# An antibody against a helical face of an HPt domain

A glutamate juts from a helix, among other acids and exposed leucines, on an HPt domain-containing protein from Novosphingobium lindaniclasticum. The binder facing it is an antibody Fv. Every structure and binding effect here is a model's plausible estimate, and none has been measured.

Target sequence: MVTEARDPFAAVRARFVDRLIDDRATLAKEDALSNDAAKVTAHRLAGLAGTLGYTEVSLAAKALEALLMDKGSVTPEAGEARDLLLEQIDLLLSQ

Starting binder: VH: EVQLVESGGGLVQPGGSLRLSCAASGYTFSVNPINWVRQAPGKGLEWVGRIIQFLDSTQYSGKFKGRFTISADTSKNTAYLQMNSLRAEDTAVYYCARPKPDAGLSLIVWGQGTLVTVSS VL: DIQMTQSPSSLSASVGDRVTITCRSSQSIKIYNGKNNLEWYQQKPGKAPKLLIYKTSNLQSGVPSRFSGSGSGTDFTLTISSLQPEDFATYYCFQNKLGQRTFGQGTKVEIK

Predicted starting complex, target first:
């Protein structure tokens, strides 16, 4: 009955979810992968989603971040990682 | 050029087991999911499941859960479909398919299929 | 699983005819941003399926413009505006909303 009130990450989790729609929009833009905003968003999601227990979002965000940091230009693999991250976000938001 | 080639099909008795392979070429390891789709003779397409290798994540149609297992060996660019307790209704051509980048994980690259026949 | 029901199961039409195939889902496949991950595939005998339409209405590269898709929520349509002889095939809708994916049962198009 009070278990949810004792979640030490409840406020952080709620704010994370509230922002996730905007994060998804940033990542879904046509030019997202050639834009620093996608890299910044992926970095933030990788760290925070992992801390909050959203493992699939975190792992997909880490993969995207790594691909954007390791390449001087956008690669097909980065496009695949972005699509997978969008799907994991959509699954989370659909619950 | 990206290609997928299924192998391992053949004739098997009811109750038997068979492992199919989906070998990918023309690209290196990627975040790329591999889907399995089957089609019984004269029937429609059925999605079996997929594996997302770097997430160690598998998903299955509820129809096949418990009998079929999808795995991958990323060092060989190969996905597998392990089929157990086979029944006559599992007779089908089995395809593997992967998505195209930036197309919403739609299935753009397909193999030519491998036939599994379950018959006594 | 979300069930996808196509209508009709088969049809015969003449070259030049407008052909419409519908696909209905057992529940809405709309995701939170109002979009629908609904795809259409063409399959000719003895061949693997070929992607025609993704995200409800986006035409895949190399697919003729006589193909179009529309719909939202539970009701979706594939239209061939002027049927050609090479369009003899079976057509499948495919939903891609969540971790579970589902094909429709197919619509066979025969050309007279």
């Amino acid at each position: 009955m009070v278990t949810e009130a004792r979640d030490p990450f409840a406020a952080v989790r709620a704010r994370f979810v509230d922002r996730l729609i905007d994060d998804r929009a940033t990542l879904a833009k046509e030019d997202a992968l050639s834009n620093d905003a996608a890299k910044v968003t992926a970095h933030r999601l990788a760290g925070l989603a992992g801390t909050l227990g959203y493992t699939e979002v975190s792992l997909a965000a880490k993969a995207l971040e790594a691909l954007l940091m390791d390449k001087g230009s956008v690669t097909p693999e980065a496009g695949e990682a972005r699509d997978l991250l969008l799907e994991q976000i959509d699954l989370l938001l659909s619950q | 050029e990206v290609q997928l080639v299924e192998s391992g099909g053949g004739l098997v008795q009811p109750g038997g087991s068979l492992r199919l392979s989906c070998a990918a070429s023309g690209y290196t390891f990627s975040v790329n999911p591999i889907n399995w789709v089957r089609q019984a003779p004269g029937k429609g397409l059925e999605w079996v499941g997929r594996i997302i290798q770097f997430l160690d994540s598998t998903q299955y149609s509820g129809k096949f859960k418990g009998r079929f297992t999808i795995s991958a060996d990323t060092s060989k660019n190969t996905a597998y479909l392990q089929m157990n307790s086979l029944r006559a209704e599992d007779t089908a051509v089995y395809y593997c398919a992967r998505p195209k980048p930036d197309a919403g994980l739609s299935l753009i690259v397909w193999g030519q299929g491998t036939l599994v026949t379950v018959s006594s | 699983d979300i069930q996808m029901t196509q209508s009709p199961s088969s049809l015969s039409a003449s070259v030049g005819d407008r052909v419409t195939i519908t696909c209905r889902s057992s529940q809405s496949i709309k995701i939170y941003n109002g979009k629908n991950n609904l795809e259409w595939y063409q399959q000719k005998p003895g061949k693997a399926p070929k992607l025609l339409i993704y995200k409800t209405s986006n035409l895949q590269s190399g697919v003729p413009s006589r193909f179009s898709g529309s719909g939202s929520g539970t009701d979706f349509t594939l239209t061939i505006s002027s049927l050609q002889p090479e369009d003899f095939a079976t057509y499948y809708c495919f939903q891609n909303k969540l971790g579970q994916r589902t094909f429709g049962q197919g619509t066979k198009v025969e050309i007279k």

H: and L: mark the binder's heavy and light chains, each numbered sequentially, and unprefixed residues belong to the target. Each candidate is made from, and compared with, the best design so far, called the incumbent.

## The R24 edge and the E80 region

Does L:Y32L make this a better binder? In CDR-L1, L:Y32 lies against I21, R24, D90 and L93 and hydrogen-bonds to R24. No, the prediction is a far worse one. No reliable pose emerges, so the starting design may depend on the tyrosine's reach or hydrogen bond.

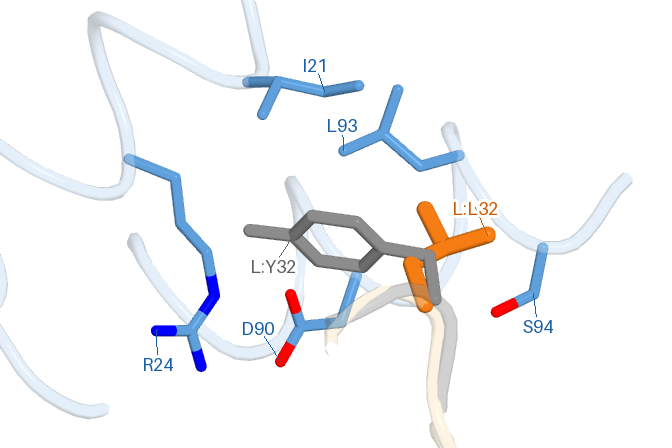
L:Y32L near I21, R24, D90 and L93, with the old side chain gray, the new one orange and target residues blue. In every panel, a dashed line is a polar contact in that particular model; the discussion ignores those that don't recur across predictions.

Can I order H:N32D without expecting to lose binding? H:N32, in CDR-H1, touches and hydrogen-bonds to E80. No, predicted binding drops steeply. The model cannot place this candidate with confidence, plausibly because the new carboxylate repels E80.

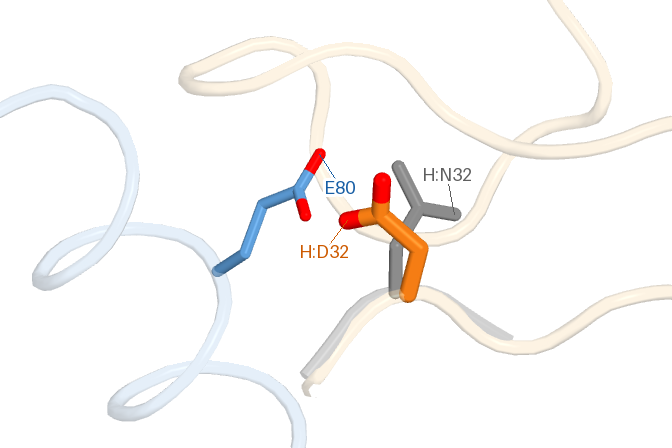
H:N32D beside E80.

What happens to predicted affinity with H:P99R? H:P99, in CDR-H3, only grazes E80. It falls sharply, and no dependable pose remains. Arginine looks attractive beside an acid, but it may crowd this spot or remove a bend that proline gives the loop.

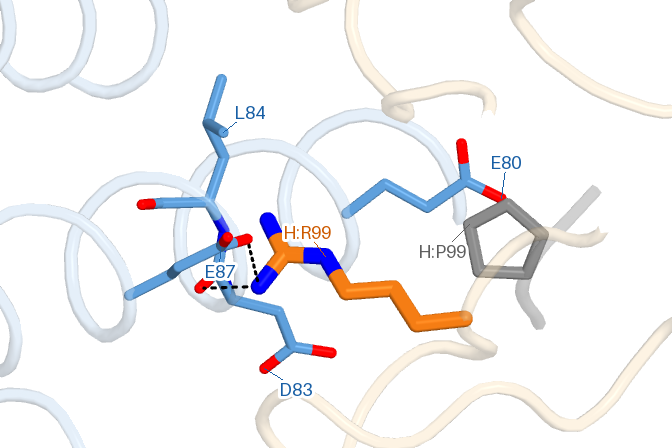
H:P99R with E80, D83, L84 and E87.

If L:N33D were made, would predicted binding suffer? L:N33 makes only faint contact with R24. No, it would actually improve. The aspartate forms a salt bridge with R24, which likely explains the gain, and this candidate becomes the incumbent.

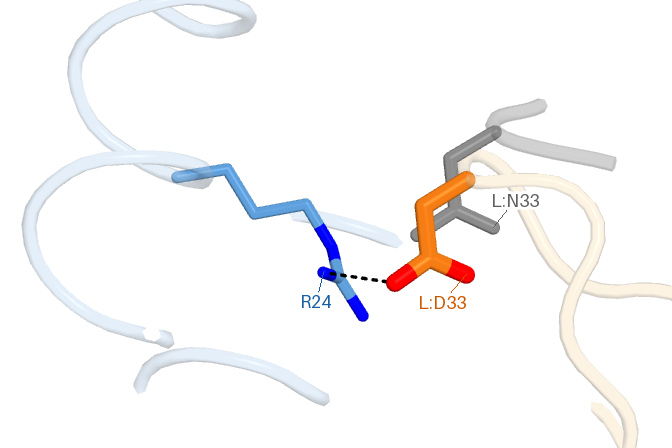
L:N33D beside R24.

## The hydrophobic patch and the acidic helix

How does H:F54D + H:L105I + L:D33W compare with the incumbent? H:F54, in CDR-H2, covers A60, A63 and L84, while H:L105 rests on D83, L84 and E87, and L:D33 pairs with R24. It probably underperforms by a wide margin, and its pose is uncertain. Putting a charge on a hydrophobic patch and giving up the salt bridge are both plausible costs, though no replacement is isolated.

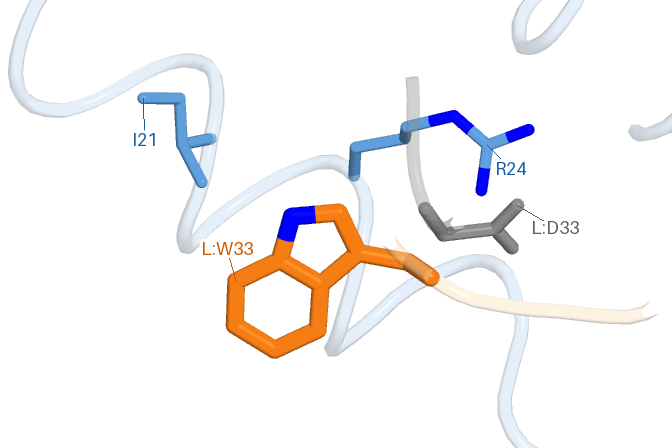
L:D33W near I21 and R24.

Does H:D102S + H:G104Y make a better binder? H:D102 forms a salt bridge with R82 and a backbone hydrogen bond to D83, but also holds its charge close to that acid. H:G104 hardly meets D83. Yes, the prediction improves, and both replacements carry forward. The serine has no steady contact, the tyrosine lies against D83, and the L:D33 salt bridge lapses. Relief of repulsion, added packing or both may outweigh the lost interactions.

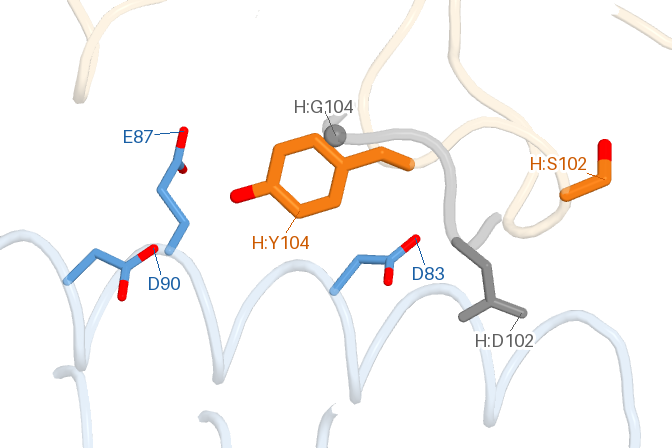
H:D102S + H:G104Y with D83, E87 and D90.

Can I order H:N32S without expecting to lose binding? In this incumbent, H:N32 touches E80 but no longer hydrogen-bonds to it. Yes, predicted binding improves, so the serine stays. It hydrogen-bonds to E80, H:V31 gains contact with E77, and the L:D33 salt bridge returns. A short, neutral donor seems to fit the glutamate well.

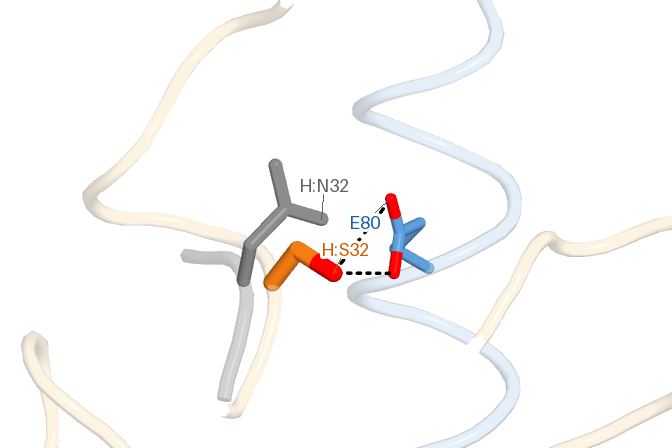
H:N32S beside E80.

What happens to predicted affinity with H:S32P + H:Y104E + L:R101Y? H:S32 hydrogen-bonds to E80, H:Y104 leans on D83, and L:R101, in CDR-L3, forms a salt bridge with E87. It falls a long way. Proline merely touches E80, the new glutamate sits against acidic D83, and tyrosine offers E87 only a hydrogen bond. H:L55 also leaves A60, and L:Y32 leaves I21. Each replacement plausibly worsens the match to the target's acids.

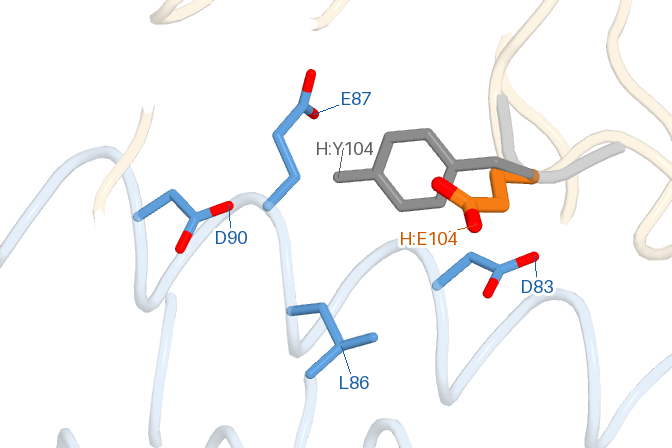
H:Y104E among D83, L86, E87 and D90.

## CDR-H3 and the two ends of the site

If H:P101G + H:A103K + L:Y32F were made, would predicted binding suffer? H:P101 rests on P76, G79 and E80, H:A103 has no lasting contact, and L:Y32 now touches I21 and L93. No, it would improve, making this the incumbent.

The backbones of H:G101 and H:K103 hydrogen-bond to E80 and D83 respectively, and L:F32 covers D90, L93 and S94. H:T28 gains a backbone bond to E77, H:P99 settles on E80 and H:K100 on P76, while H:L55 loses its packing on A60 and H:Y104 on D83. Glycine may let the loop seat more closely, but the credit belongs to the set.

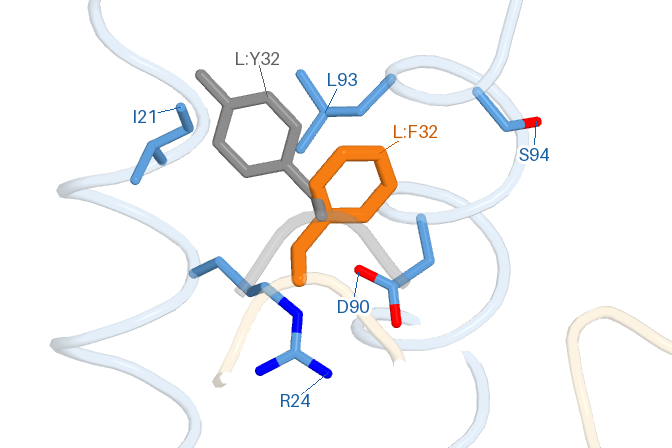
L:Y32F with I21, R24, D90, L93 and S94.

How does H:T28S + L:F32L compare with the incumbent? H:T28 touches E77 and hydrogen-bonds to it through backbone and side chain, while L:F32 covers D90, L93 and S94. It probably matches the incumbent, which stays. Serine keeps the packing and backbone bond, and leucine still reaches D90 and L93. Leucine at L:32 was very costly in the starting design, so contacts gained since then may have made this position less critical.

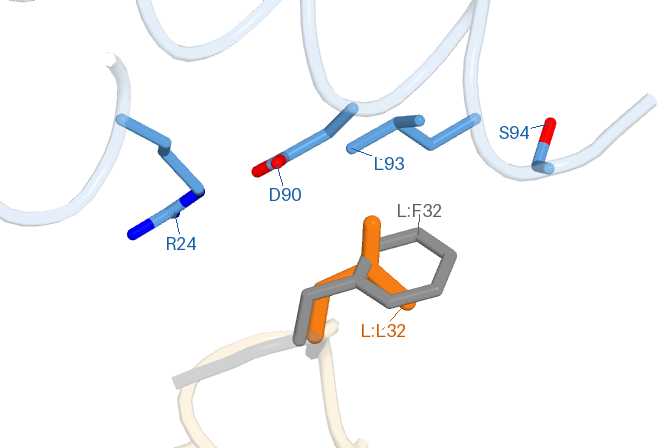
L:F32L with R24, D90, L93 and S94.

Does H:Y104G make a better binder? H:Y104 now engages D83 through a backbone hydrogen bond. No, it is predicted to be about the same, and tyrosine stays. Glycine keeps that bond, H:S102 gains contact with G79 and a hydrogen bond to R82, and H:L55 reaches E56. The ring appears dispensable in this design.

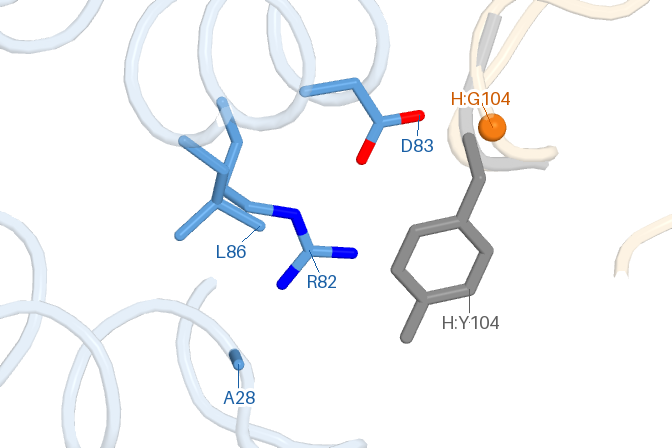
H:Y104G with A28, R82, D83 and L86.

Can I order H:G101K + H:Y104G + L:F32Y without expecting to lose binding? The backbones of H:G101 and H:Y104 bond to E80 and D83, and L:F32 sits on D90, L93 and S94. No, predicted binding drops. Lysine trades the E80 bond for contact with P76, which H:K100 loses. Glycine keeps the D83 bond, and tyrosine adds contact with R24 and hydrogen bonds to the backbone of L93 and S94. Since H:Y104G alone was neutral, the lost E80 bond is a reasonable suspect, though the tyrosine is not cleared.

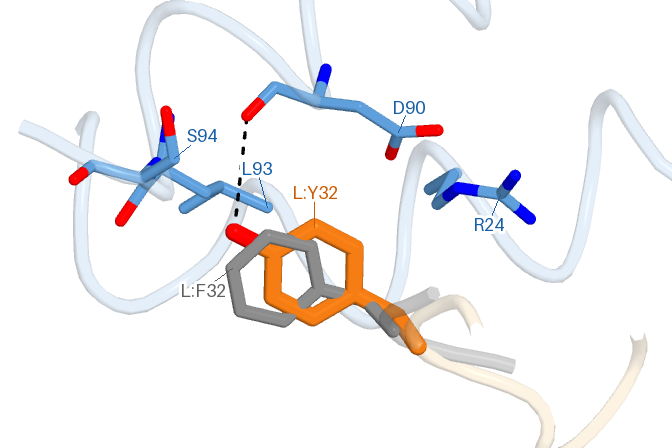
L:F32Y with R24, D90, L93 and S94.

What happens to predicted affinity with H:T28E + H:G101S + L:D33S? H:T28 hydrogen-bonds to E77, the H:G101 backbone bonds to E80, and L:D33 pairs with R24. It falls. The glutamate touches E77 without bonding, H:S101 rests on P76 instead of bonding to E80, and L:S33 scarcely reaches R24. H:V31, H:P99 and H:K100 also lose contacts. Any of these changes could contribute, and it may be that even a small side chain at H:101 shifts the loop.

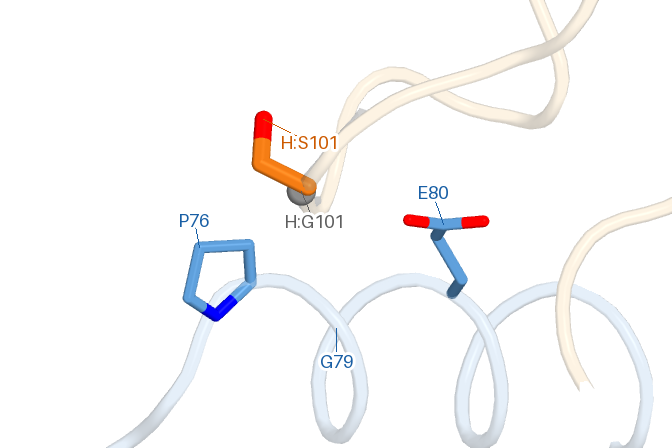
H:G101S near P76, G79 and E80.

## Around L84 and out toward R82

If H:P33G + H:P99H + H:Y104S were made, would predicted binding suffer? H:P33 sits on L84, H:P99 sits on E80, and the H:Y104 backbone bonds to D83. Yes, it would suffer badly. The glycine backbone and the histidine both hydrogen-bond to E80, and serine keeps the D83 bond. However, H:33 leaves L84, H:T28 loses its backbone bond to E77, H:V31 leaves L67 and H:K100 leaves P76. The prolines may supply shape and packing that extra hydrogen bonds cannot replace.

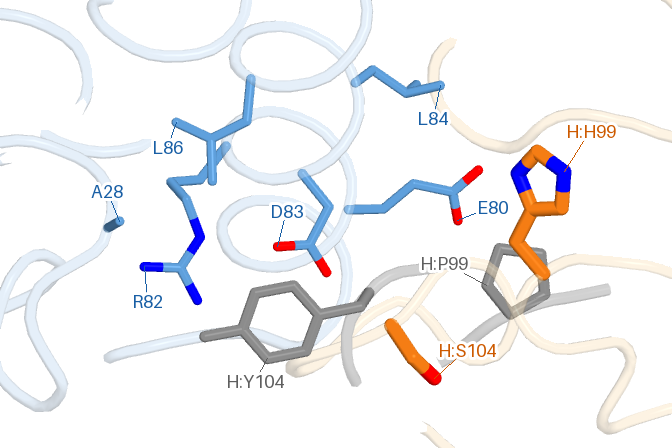
H:Y104S and H:P99H with E80, R82, D83, L84 and L86.

How does H:F54W + H:P99K + H:Y104H compare with the incumbent? H:F54 spans L59, A60, A63 and L84, H:P99 touches E80, and H:Y104 bonds to D83 through its backbone. It probably falls far short, and no trustworthy pose is found. Tryptophan may be too large for the patch, but losing H:P99 was already very costly in the starting design and could suffice here.

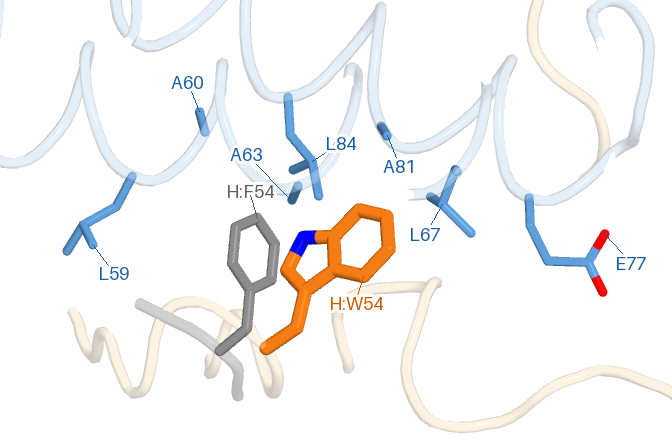
H:F54W with L59, A60, A63, L67 and L84.

Does H:V31A + H:R50F + H:S102Y make a better binder? H:V31 nestles against L67, E77 and A81, H:R50 forms a salt bridge with E87, and H:S102 just brushes L33, G79, R82 and D83. No, the prediction is a much worse one. Alanine only skims E80 and L84, and phenylalanine hardly reaches E87. Tyrosine gains packing on G79 and R82, but H:T28 loses a hydrogen bond to E77 and H:K100 leaves P76. The lost salt bridge and valine packing are likely costs.

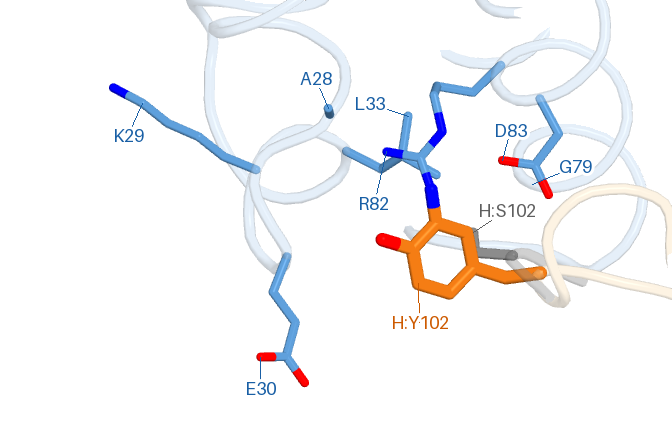
H:S102Y with E30, L33, G79, R82 and D83.

Can I order H:S102Q + H:K103Y without expecting to lose binding? H:S102 has only glancing contacts, and the H:K103 backbone bonds to D83. Yes, predicted binding holds steady, and the incumbent stays. Glutamine touches L33 and R82 and hydrogen-bonds to the E30 backbone. Tyrosine keeps the D83 bond, and the H:L105 backbone adds another. The contacts do not explain why these additions bring no gain.

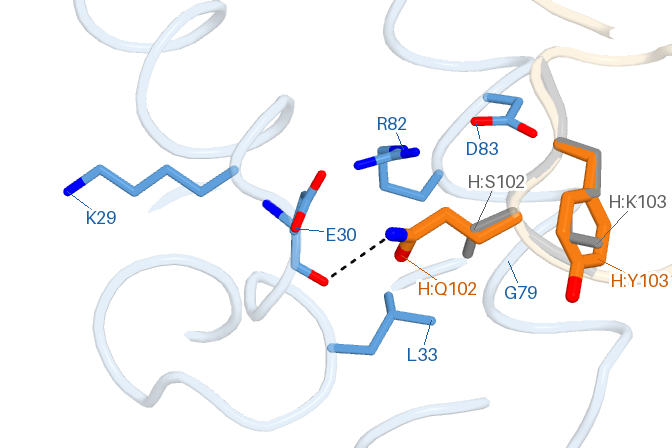
H:S102Q + H:K103Y with E30, L33, R82 and D83.

## The whole interface

The best design carries H:N32S + H:P101G + H:D102S + H:A103K + H:G104Y + L:Y32F + L:N33D. It is predicted to bind far better than the start, with a confidently modelled interface.

Final binder: VH: EVQLVESGGGLVQPGGSLRLSCAASGYTFSVSPINWVRQAPGKGLEWVGRIIQFLDSTQYSGKFKGRFTISADTSKNTAYLQMNSLRAEDTAVYYCARPKGSKYLSLIVWGQGTLVTVSS VL: DIQMTQSPSSLSASVGDRVTITCRSSQSIKIFDGKNNLEWYQQKPGKAPKLLIYKTSNLQSGVPSRFSGSGSGTDFTLTISSLQPEDFATYYCFQNKLGQRTFGQGTKVEIK

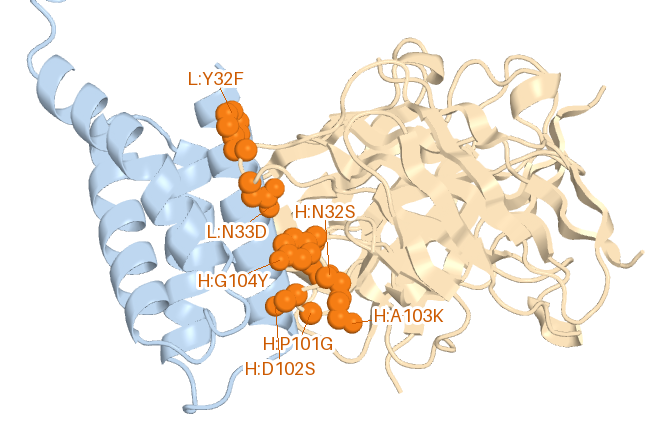
The final complex, with the target pale blue, the binder pale orange and side chains that differ from the start as orange spheres.

The predictions favor a binder that pairs with the target's charges while covering its hydrophobic patch. E80 takes a small neutral donor at H:32, arginine at H:98 and a backbone bond from glycine at H:101. E87 pairs with arginines at H:50 and L:101, R24 with aspartate at L:33, and E77 accepts threonine or serine at H:28.

H:P33, H:I52, H:F54 and H:L105 surround L84, with H:V31 covering L67 and A81. Support for these residues and the arginines comes from modelled contacts and, for some, combined replacements. L:32 needs a side chain that reaches D90 and L93, with phenylalanine retained and leucine tolerated only in the improved design. H:103 and H:104 hold D83 through their backbones and allow some variety, as does H:102.

The predictions argue against placing acids beside E80 or D83, replacing H:P99, adding a side chain at H:101, or giving up the salt bridges to E87 and R24. Only the costs of H:N32D and H:P99R among these were seen in isolation, so the rest are more tentative.